User: Which surface of the target, a nuclear transport factor 2-like protein, does this nanobody cover?

Target: MDPDAVSKAFVEHYYSTFDANRPGLANLYQDSSMLTFEGQKIQGSQAITAKLNSLPFQQCQHHISTVDCQPSGTGGMLVFVSGTLQLAGEQHALKFSQMFHLMPTPQQSFYVQNDIFRLNYA

Starting nanobody: EVQLVESGGGLVQPGGSLTLSCAASGFTFSSYGMAWYRQAPGKKRELVAGVSVGGSTNYMDSVKGRFTISRDNAKNSVYLQMNSLRAEDTAVYYCAATVFDIQIPVYWGQGTLVTVSS

A model of the two together, with the target as the first chain:
């Protein structure tokens, strides 16, 4: 496993899917997954996907500034992302940070076990 | 160093067959899904077929029944058997190693050209 290559590929896929086909994100989560979105805790693939699809971001574009990756102690990967989110019709982009914990599956692939999203107001 | 090397491309008449091969090195092959993508001139690269770590296969609609993907973990190789070829199958074919089942390509080959022409 090459954590840097996997993390880069994951980040590119996640945000391109979010921006172009948000319902497609469902395949990245499982029933054990948890999202914290601006402090709201949401458990499970269906609830997480429903939350993301309900966001008032009809047309948006993520621009990624940084990606950091560390292996976790359970064979997974921690991925920390910073960037900006441009919403259609808005003059100024929003700054954000997001952390993903990617965990291995029995089929030796990955899924998003933990997901934390914050808008950065400074 | 990770390498994916495609072979088996060439010129073939409509209705013909080709077998594409992809030899992998520099990573633990059995830990990745494998896929074939193709890109025709002026078009976006598209998924043609994939095979998961567990052996489950997936195909784009236009190739179902004509193409077969298979993998051989002992030889670190993935294959695409292409039968009943059509002019629309003309493209550069790329081998990819994937994560999140077959959803996310991580490593790419350089490609092999398939031309279907009468």

Reply: It covers the helical face bearing target Ala5, Val6, Ala9, Phe10 and His13, along with Leu28 and the neighbouring strands, mostly through CDR3. Numbering is sequential along each chain and follows no antibody scheme. Every structure and binding effect here is computed, not measured.

User: Binder Gln103, in CDR3, grazes target His13, Asn27 and Leu28. Which direction does binding move with p.Gln103Pro?

Reply: Nowhere; predicted binding stays about flat, and the parent sequence stands. Proline makes no lasting contact. Binder Ile102 gains target Asn27 while binder Ile104 loses target Phe10, changes that may offset each other.

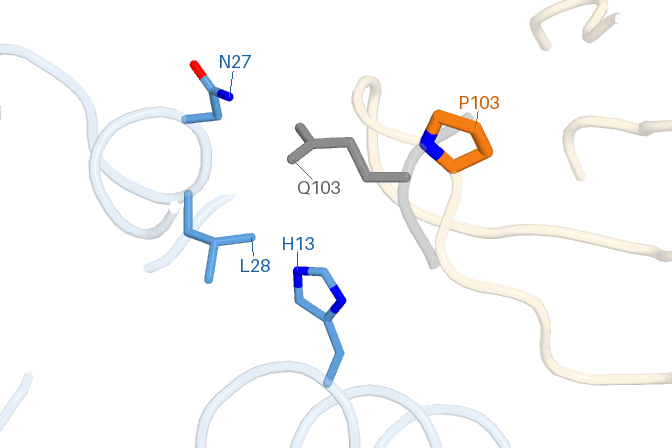
The p.Gln103Pro site with target His13, Asn27 and Leu28, showing the old side chain in gray, the new in orange and target residues in blue. Throughout, dashed lines are the polar contacts of just the one model drawn; the text goes by what most predictions agree on, which may be fewer bonds.

User: Binder Val53, in CDR2, rests against target Gln108. Does p.Val53Ser sort as stronger binder, weaker binder or no change?

Reply: Stronger binder, by prediction, so this candidate becomes the parent sequence. Serine lightly brushes target Gln107 and Gln108, and binder Val99 picks up target Met1. A small polar side chain probably suits these glutamines better than a greasy one.

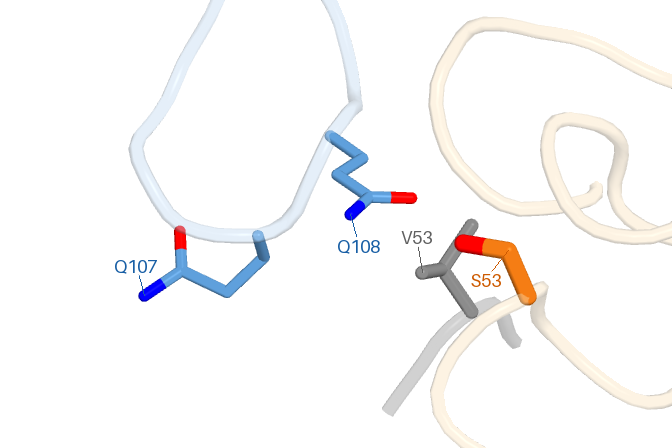
The p.Val53Ser site beside target Gln107 and Gln108.

User: Binder Thr98, in CDR3, has no consistent target contact. Does p.Thr98Leu reduce affinity?

Reply: Yes, predicted affinity falls sharply. No reliable binding arrangement emerges, so contacts cannot explain why. Threonine may help shape the loop.

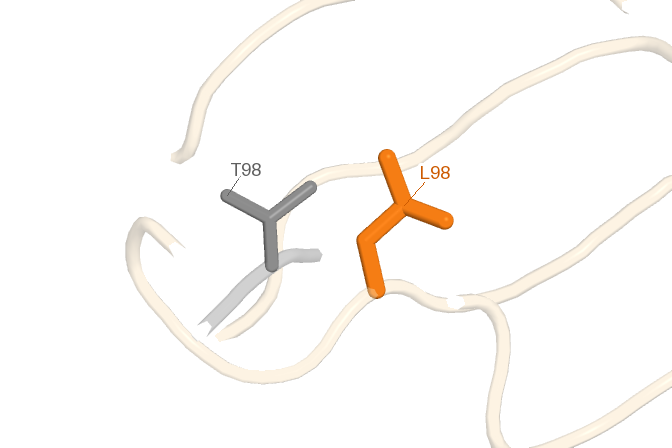
The p.Thr98Leu site, with no target residue near enough to draw.

User: Binder Asp101, in CDR3, makes a backbone hydrogen bond to target Ser109. Does binding survive p.Asp101Asn intact?

Reply: No, it weakens greatly in the model, and the nanobody's placement becomes uncertain. Asparagine offers the same backbone, so aspartate's charged side chain may be what holds the loop in position.

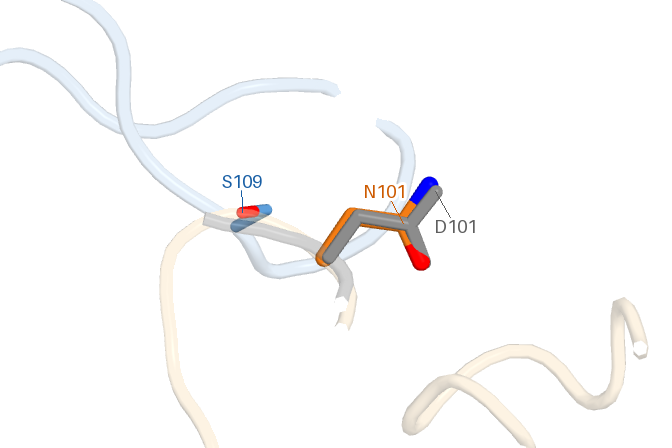
The p.Asp101Asn site beside target Ser109.

User: In the current parent sequence, binder Gln103 lies against target Asn27. Is binding lower or higher after p.Gln103Gly?

Reply: Much lower, by prediction, with no dependable bound structure. Since proline is tolerated here in the starting nanobody, glycine's flexibility is a likelier cause than the missing amide.

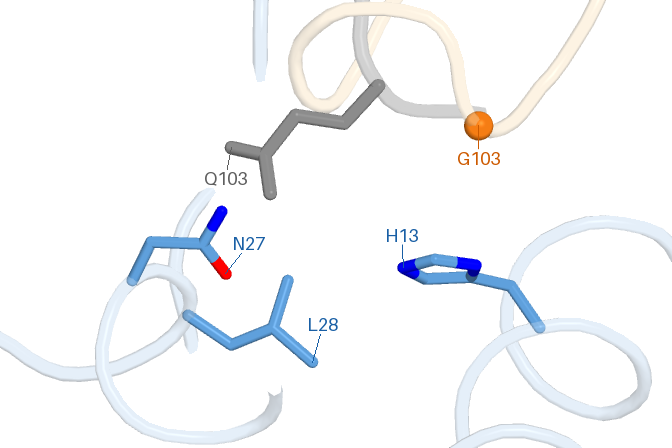
The p.Gln103Gly site with target His13, Asn27 and Leu28.

User: Binder Pro105, in CDR3, only skims target Ala9. Which way does binding move with p.Pro105Arg?

Reply: Steeply downward in the prediction, which finds no convincing fit. Proline contributes little contact, so its ring may matter for bracing its neighbours against the target helix.

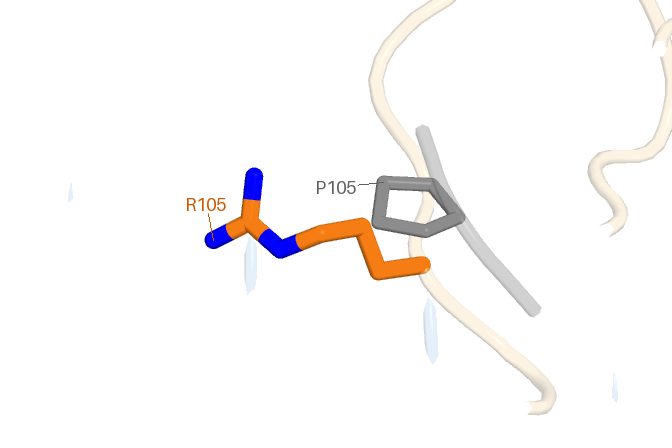
The p.Pro105Arg variant laid onto the parent's pose, with no target residue near enough to draw.

User: Binder Ser53 brushes target Gln107 and Gln108. Where does p.Ser53Tyr belong: stronger, weaker or unchanged?

Reply: Far weaker, as modelled, and its contacts cannot be trusted. Tyrosine keeps a hydroxyl but carries it on a large ring, probably too bulky for this spot.

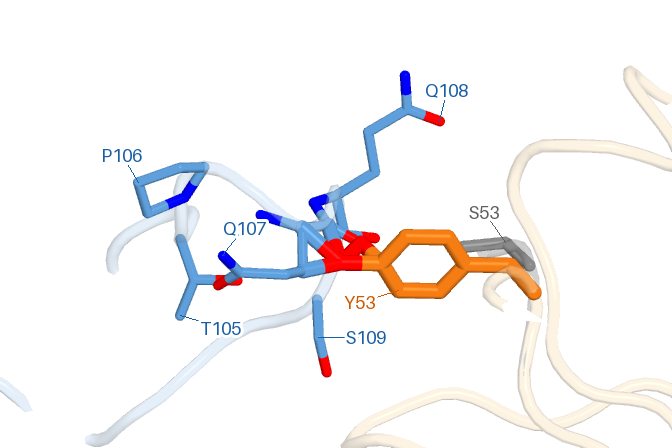
The p.Ser53Tyr site with target Thr105 through Ser109.

User: Binder Val99, in CDR3, sits against target Met1 and Val6. Does p.Val99Trp reduce affinity?

Reply: Yes, the computed loss is large, and no clear complex forms. Valine seems to fill a tight space against the helix that cannot take an indole ring.

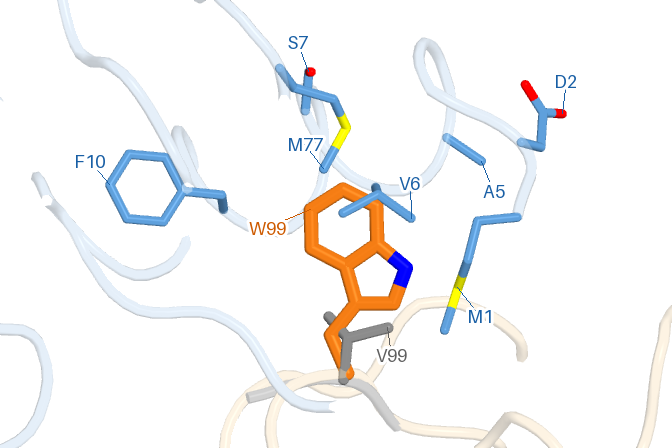
The p.Val99Trp variant laid onto the parent's pose, near target Met1, Val6 and Phe10.

User: Back at binder Pro105, with its faint touch on target Ala9, does binding survive p.Pro105Lys intact?

Reply: No, predicted binding weakens severely, leaving the arrangement unresolved. Lysine, like arginine, adds positive charge and removes the ring, and either change could be responsible.

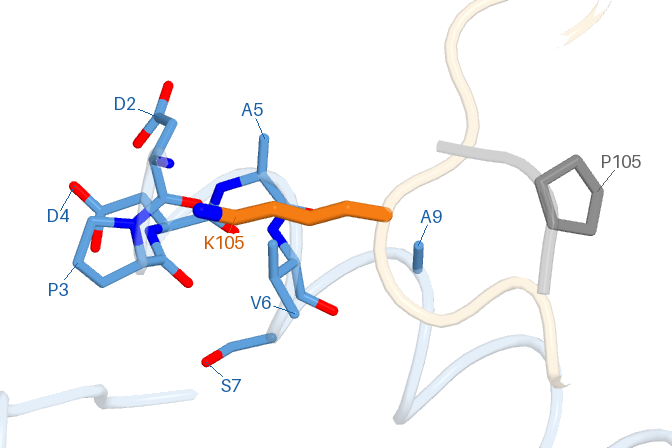
The p.Pro105Lys variant laid onto the parent's pose, near target Ala5, Val6 and Ala9.

User: Is binding lower or higher after p.Pro105Leu, which puts an uncharged residue at that position by target Ala9?

Reply: Far lower in the model, again without a trustworthy fit. Charge alone cannot explain all three replacements, which points to proline's compact shape or backbone constraint.

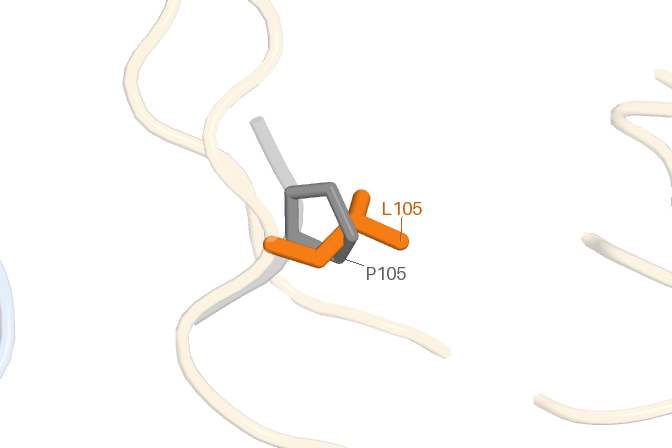
The p.Pro105Leu variant laid onto the parent's pose, with no target residue near enough to draw.

User: Binder Ser53 still just reaches target Gln107 and Gln108. Which direction does binding move with p.Ser53Thr?

Reply: Predicted binding stays about level, so serine remains. Threonine forms a hydrogen bond to the backbone of target Gln107 without a clear gain. Either small hydroxyl side chain appears acceptable.

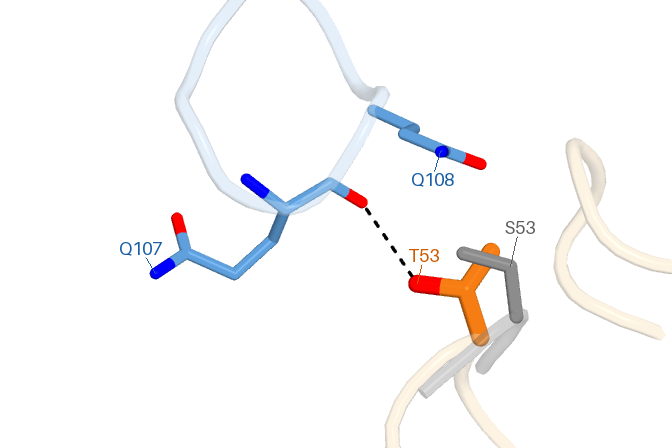
The p.Ser53Thr site beside target Gln107 and Gln108.

User: Binder Tyr32, in CDR1, leans on target Met1. Does p.Tyr32Ala make a stronger binder, a weaker one or no difference?

Reply: A much stronger one, by prediction, and this candidate becomes the parent sequence, retaining Ser53. Alanine hardly reaches target Met1, but binder Val106 and Tyr107 now pack against that methionine, and binder Ser31 meets target Gln108. Removing the ring plausibly lets the target's N-terminus settle against CDR3.

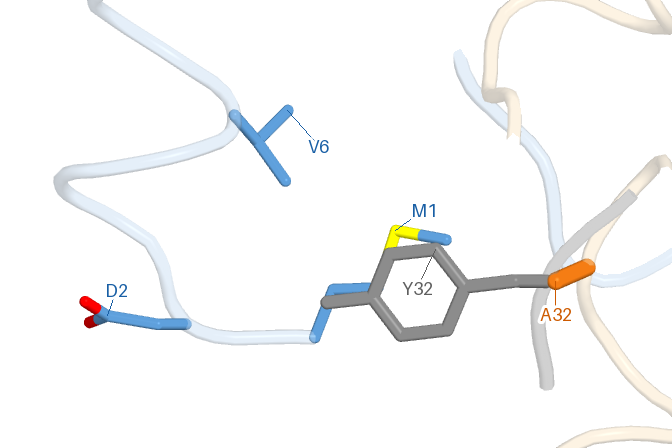
The p.Tyr32Ala site with target Met1, Asp2 and Val6.

User: Binder Ala97, at the start of CDR3, has a marginal contact with target Met1. Does p.Ala97Tyr reduce affinity?

Reply: Yes, expected affinity drops heavily, and the bound position is uncertain. A large ring here may crowd target Met1 or distort the base of the loop.

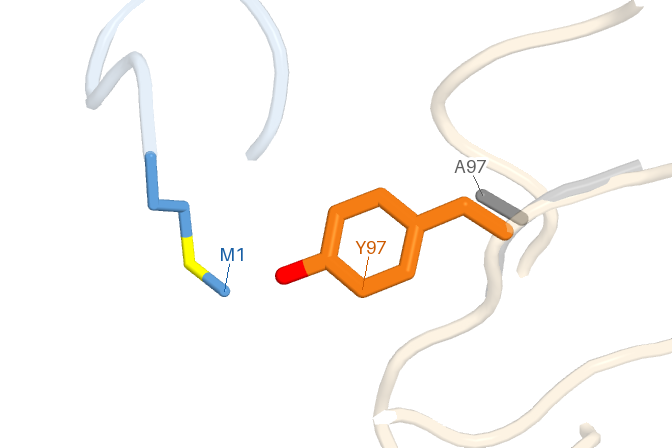
The p.Ala97Tyr site beside target Met1.

User: Binder Phe100, in CDR3, nestles among target Phe10, Leu28, Leu102, Phe110 and Tyr111, with a backbone hydrogen bond to Ser109. Does binding survive p.Phe100Tyr intact?

Reply: No, it is predicted to weaken greatly. Tyrosine keeps the backbone bond, lies against target Ser109 and hydrogen-bonds to the backbone of target Asn27, but loses the hydrophobic contacts. Binder Ser31 also loses target Gln108, and binder Ser53 loses a hydrogen bond to target Gln107. The oily pocket probably disfavors the hydroxyl, displacing the ring.

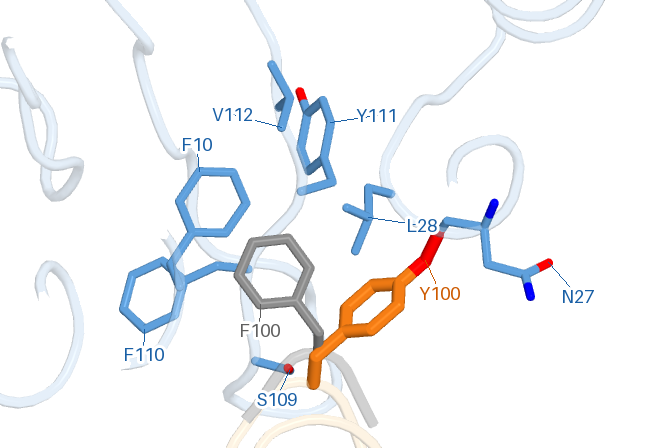
The p.Phe100Tyr site with target Phe10, Asn27, Leu28 and Ser109 through Val112.

User: In this parent sequence, binder Ser53 hydrogen-bonds to the backbone of target Gln107. Is binding lower or higher after p.Ser53Thr now?

Reply: Neither; it is essentially the same in the prediction, and serine stays. Threonine keeps that bond, presumably through its own hydroxyl, while the contact between binder Ser31 and target Gln108 disappears at little apparent cost.

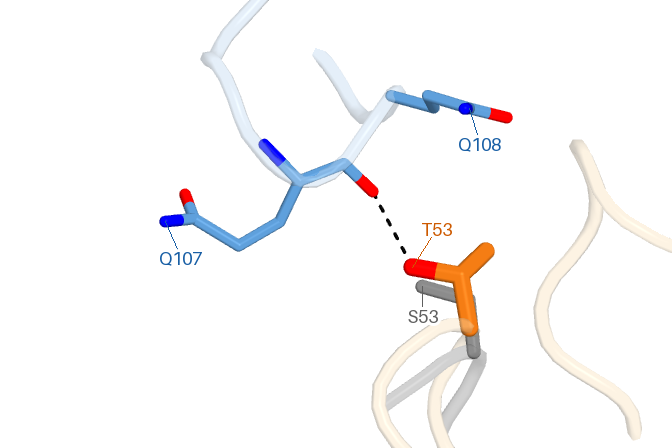
The p.Ser53Thr site with target Gln107 and Gln108.

User: Binder Ala32 is only just in reach of target Met1. Which way does binding move with p.Ala32Val?

Reply: Downward, as computed, so alanine stays. Valine presses against target Met1, as tyrosine does, and both fare worse than alanine. Leaving room for the methionine seems more useful than touching it from here.

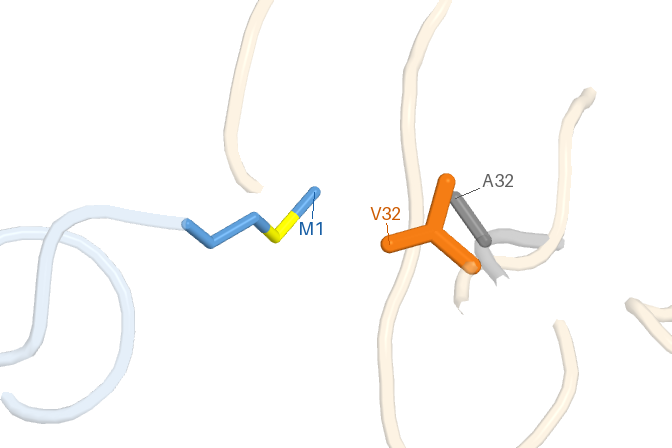
The p.Ala32Val site beside target Met1.

User: Binder Ile104, in CDR3, lies across target Ala9, Phe10 and His13. Is p.Ile104Trp a case of stronger, weaker or unchanged binding?

Reply: Far weaker predicted binding, with no credible placement. Isoleucine probably matches this stretch of helix closely, whereas tryptophan, though also hydrophobic, may be too broad.

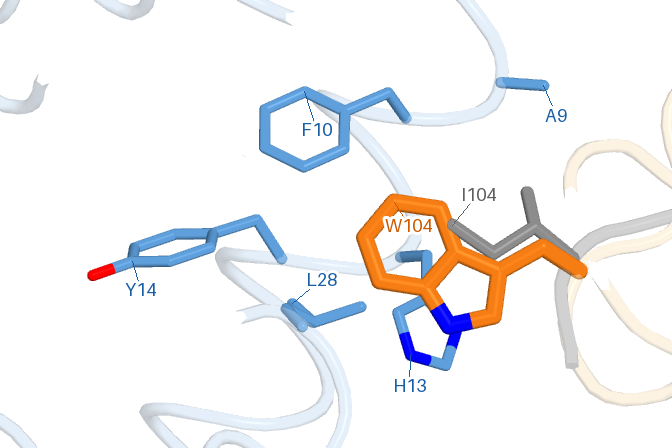
The p.Ile104Trp variant laid onto the parent's pose, near target Ala9, Phe10 and His13.

User: Binder Pro105 still skims target Ala9. With binder Ala32 in place, does p.Pro105Arg reduce affinity?

Reply: Yes, modelled affinity again falls sharply, and the complex is poorly defined. The apparent need for proline persists despite the mutation in CDR1.

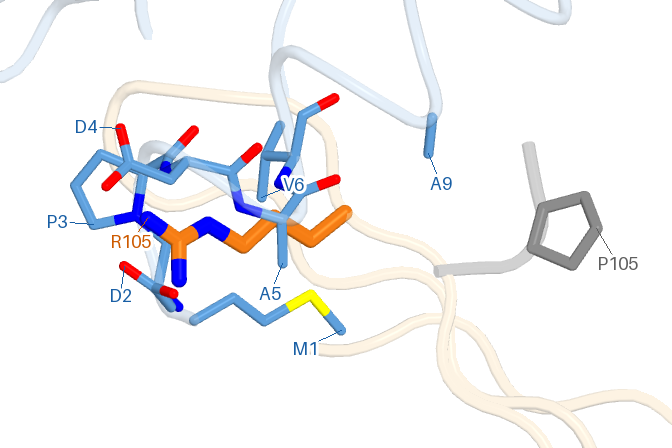
The p.Pro105Arg variant laid onto the parent's pose, near target Met1 through Val6 and Ala9.

User: Which candidate comes out best overall?

Reply: The one carrying p.Val53Ser and p.Tyr32Ala. It is predicted to bind far better than the starting nanobody, though confidence in its interface is only moderate.

Final nanobody: EVQLVESGGGLVQPGGSLTLSCAASGFTFSSAGMAWYRQAPGKKRELVAGVSSGGSTNYMDSVKGRFTISRDNAKNSVYLQMNSLRAEDTAVYYCAATVFDIQIPVYWGQGTLVTVSS

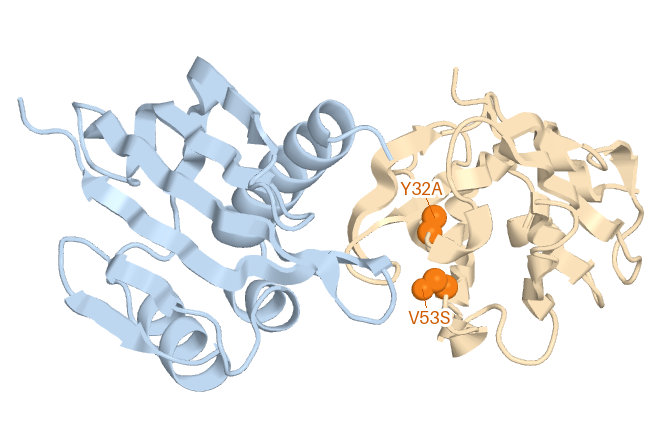
The whole final complex, with the target pale blue, the binder pale orange and the mutated side chains, Ala32 and Ser53, as orange spheres.

User: What does this target want from a binder?

Reply: The predictions favor a closely fitted hydrophobic CDR3. Binder Phe100 fills the pocket between the target's helices and strands, while the aliphatic Val99 and Ile104 lie along the first helix. Binder Val106 and Tyr107, neither varied here, cover target Met1 and Ala5, and the tyrosine hydrogen-bonds to the backbone of target Asp2. Backbone bonds from binder Phe100 and Asp101 secure target Ser109.

Around that core, they favor small binder residues: alanine at 32, apparently making room for target Met1, and serine or threonine at 53, bonding to the backbone of target Gln107. They also favor keeping binder Thr98, Asp101 and Pro105, probably for loop shape. They disfavor glycine at binder position 103, a hydroxyl on the ring at 100, and large aromatic side chains at 32, 53, 97, 99 and 104.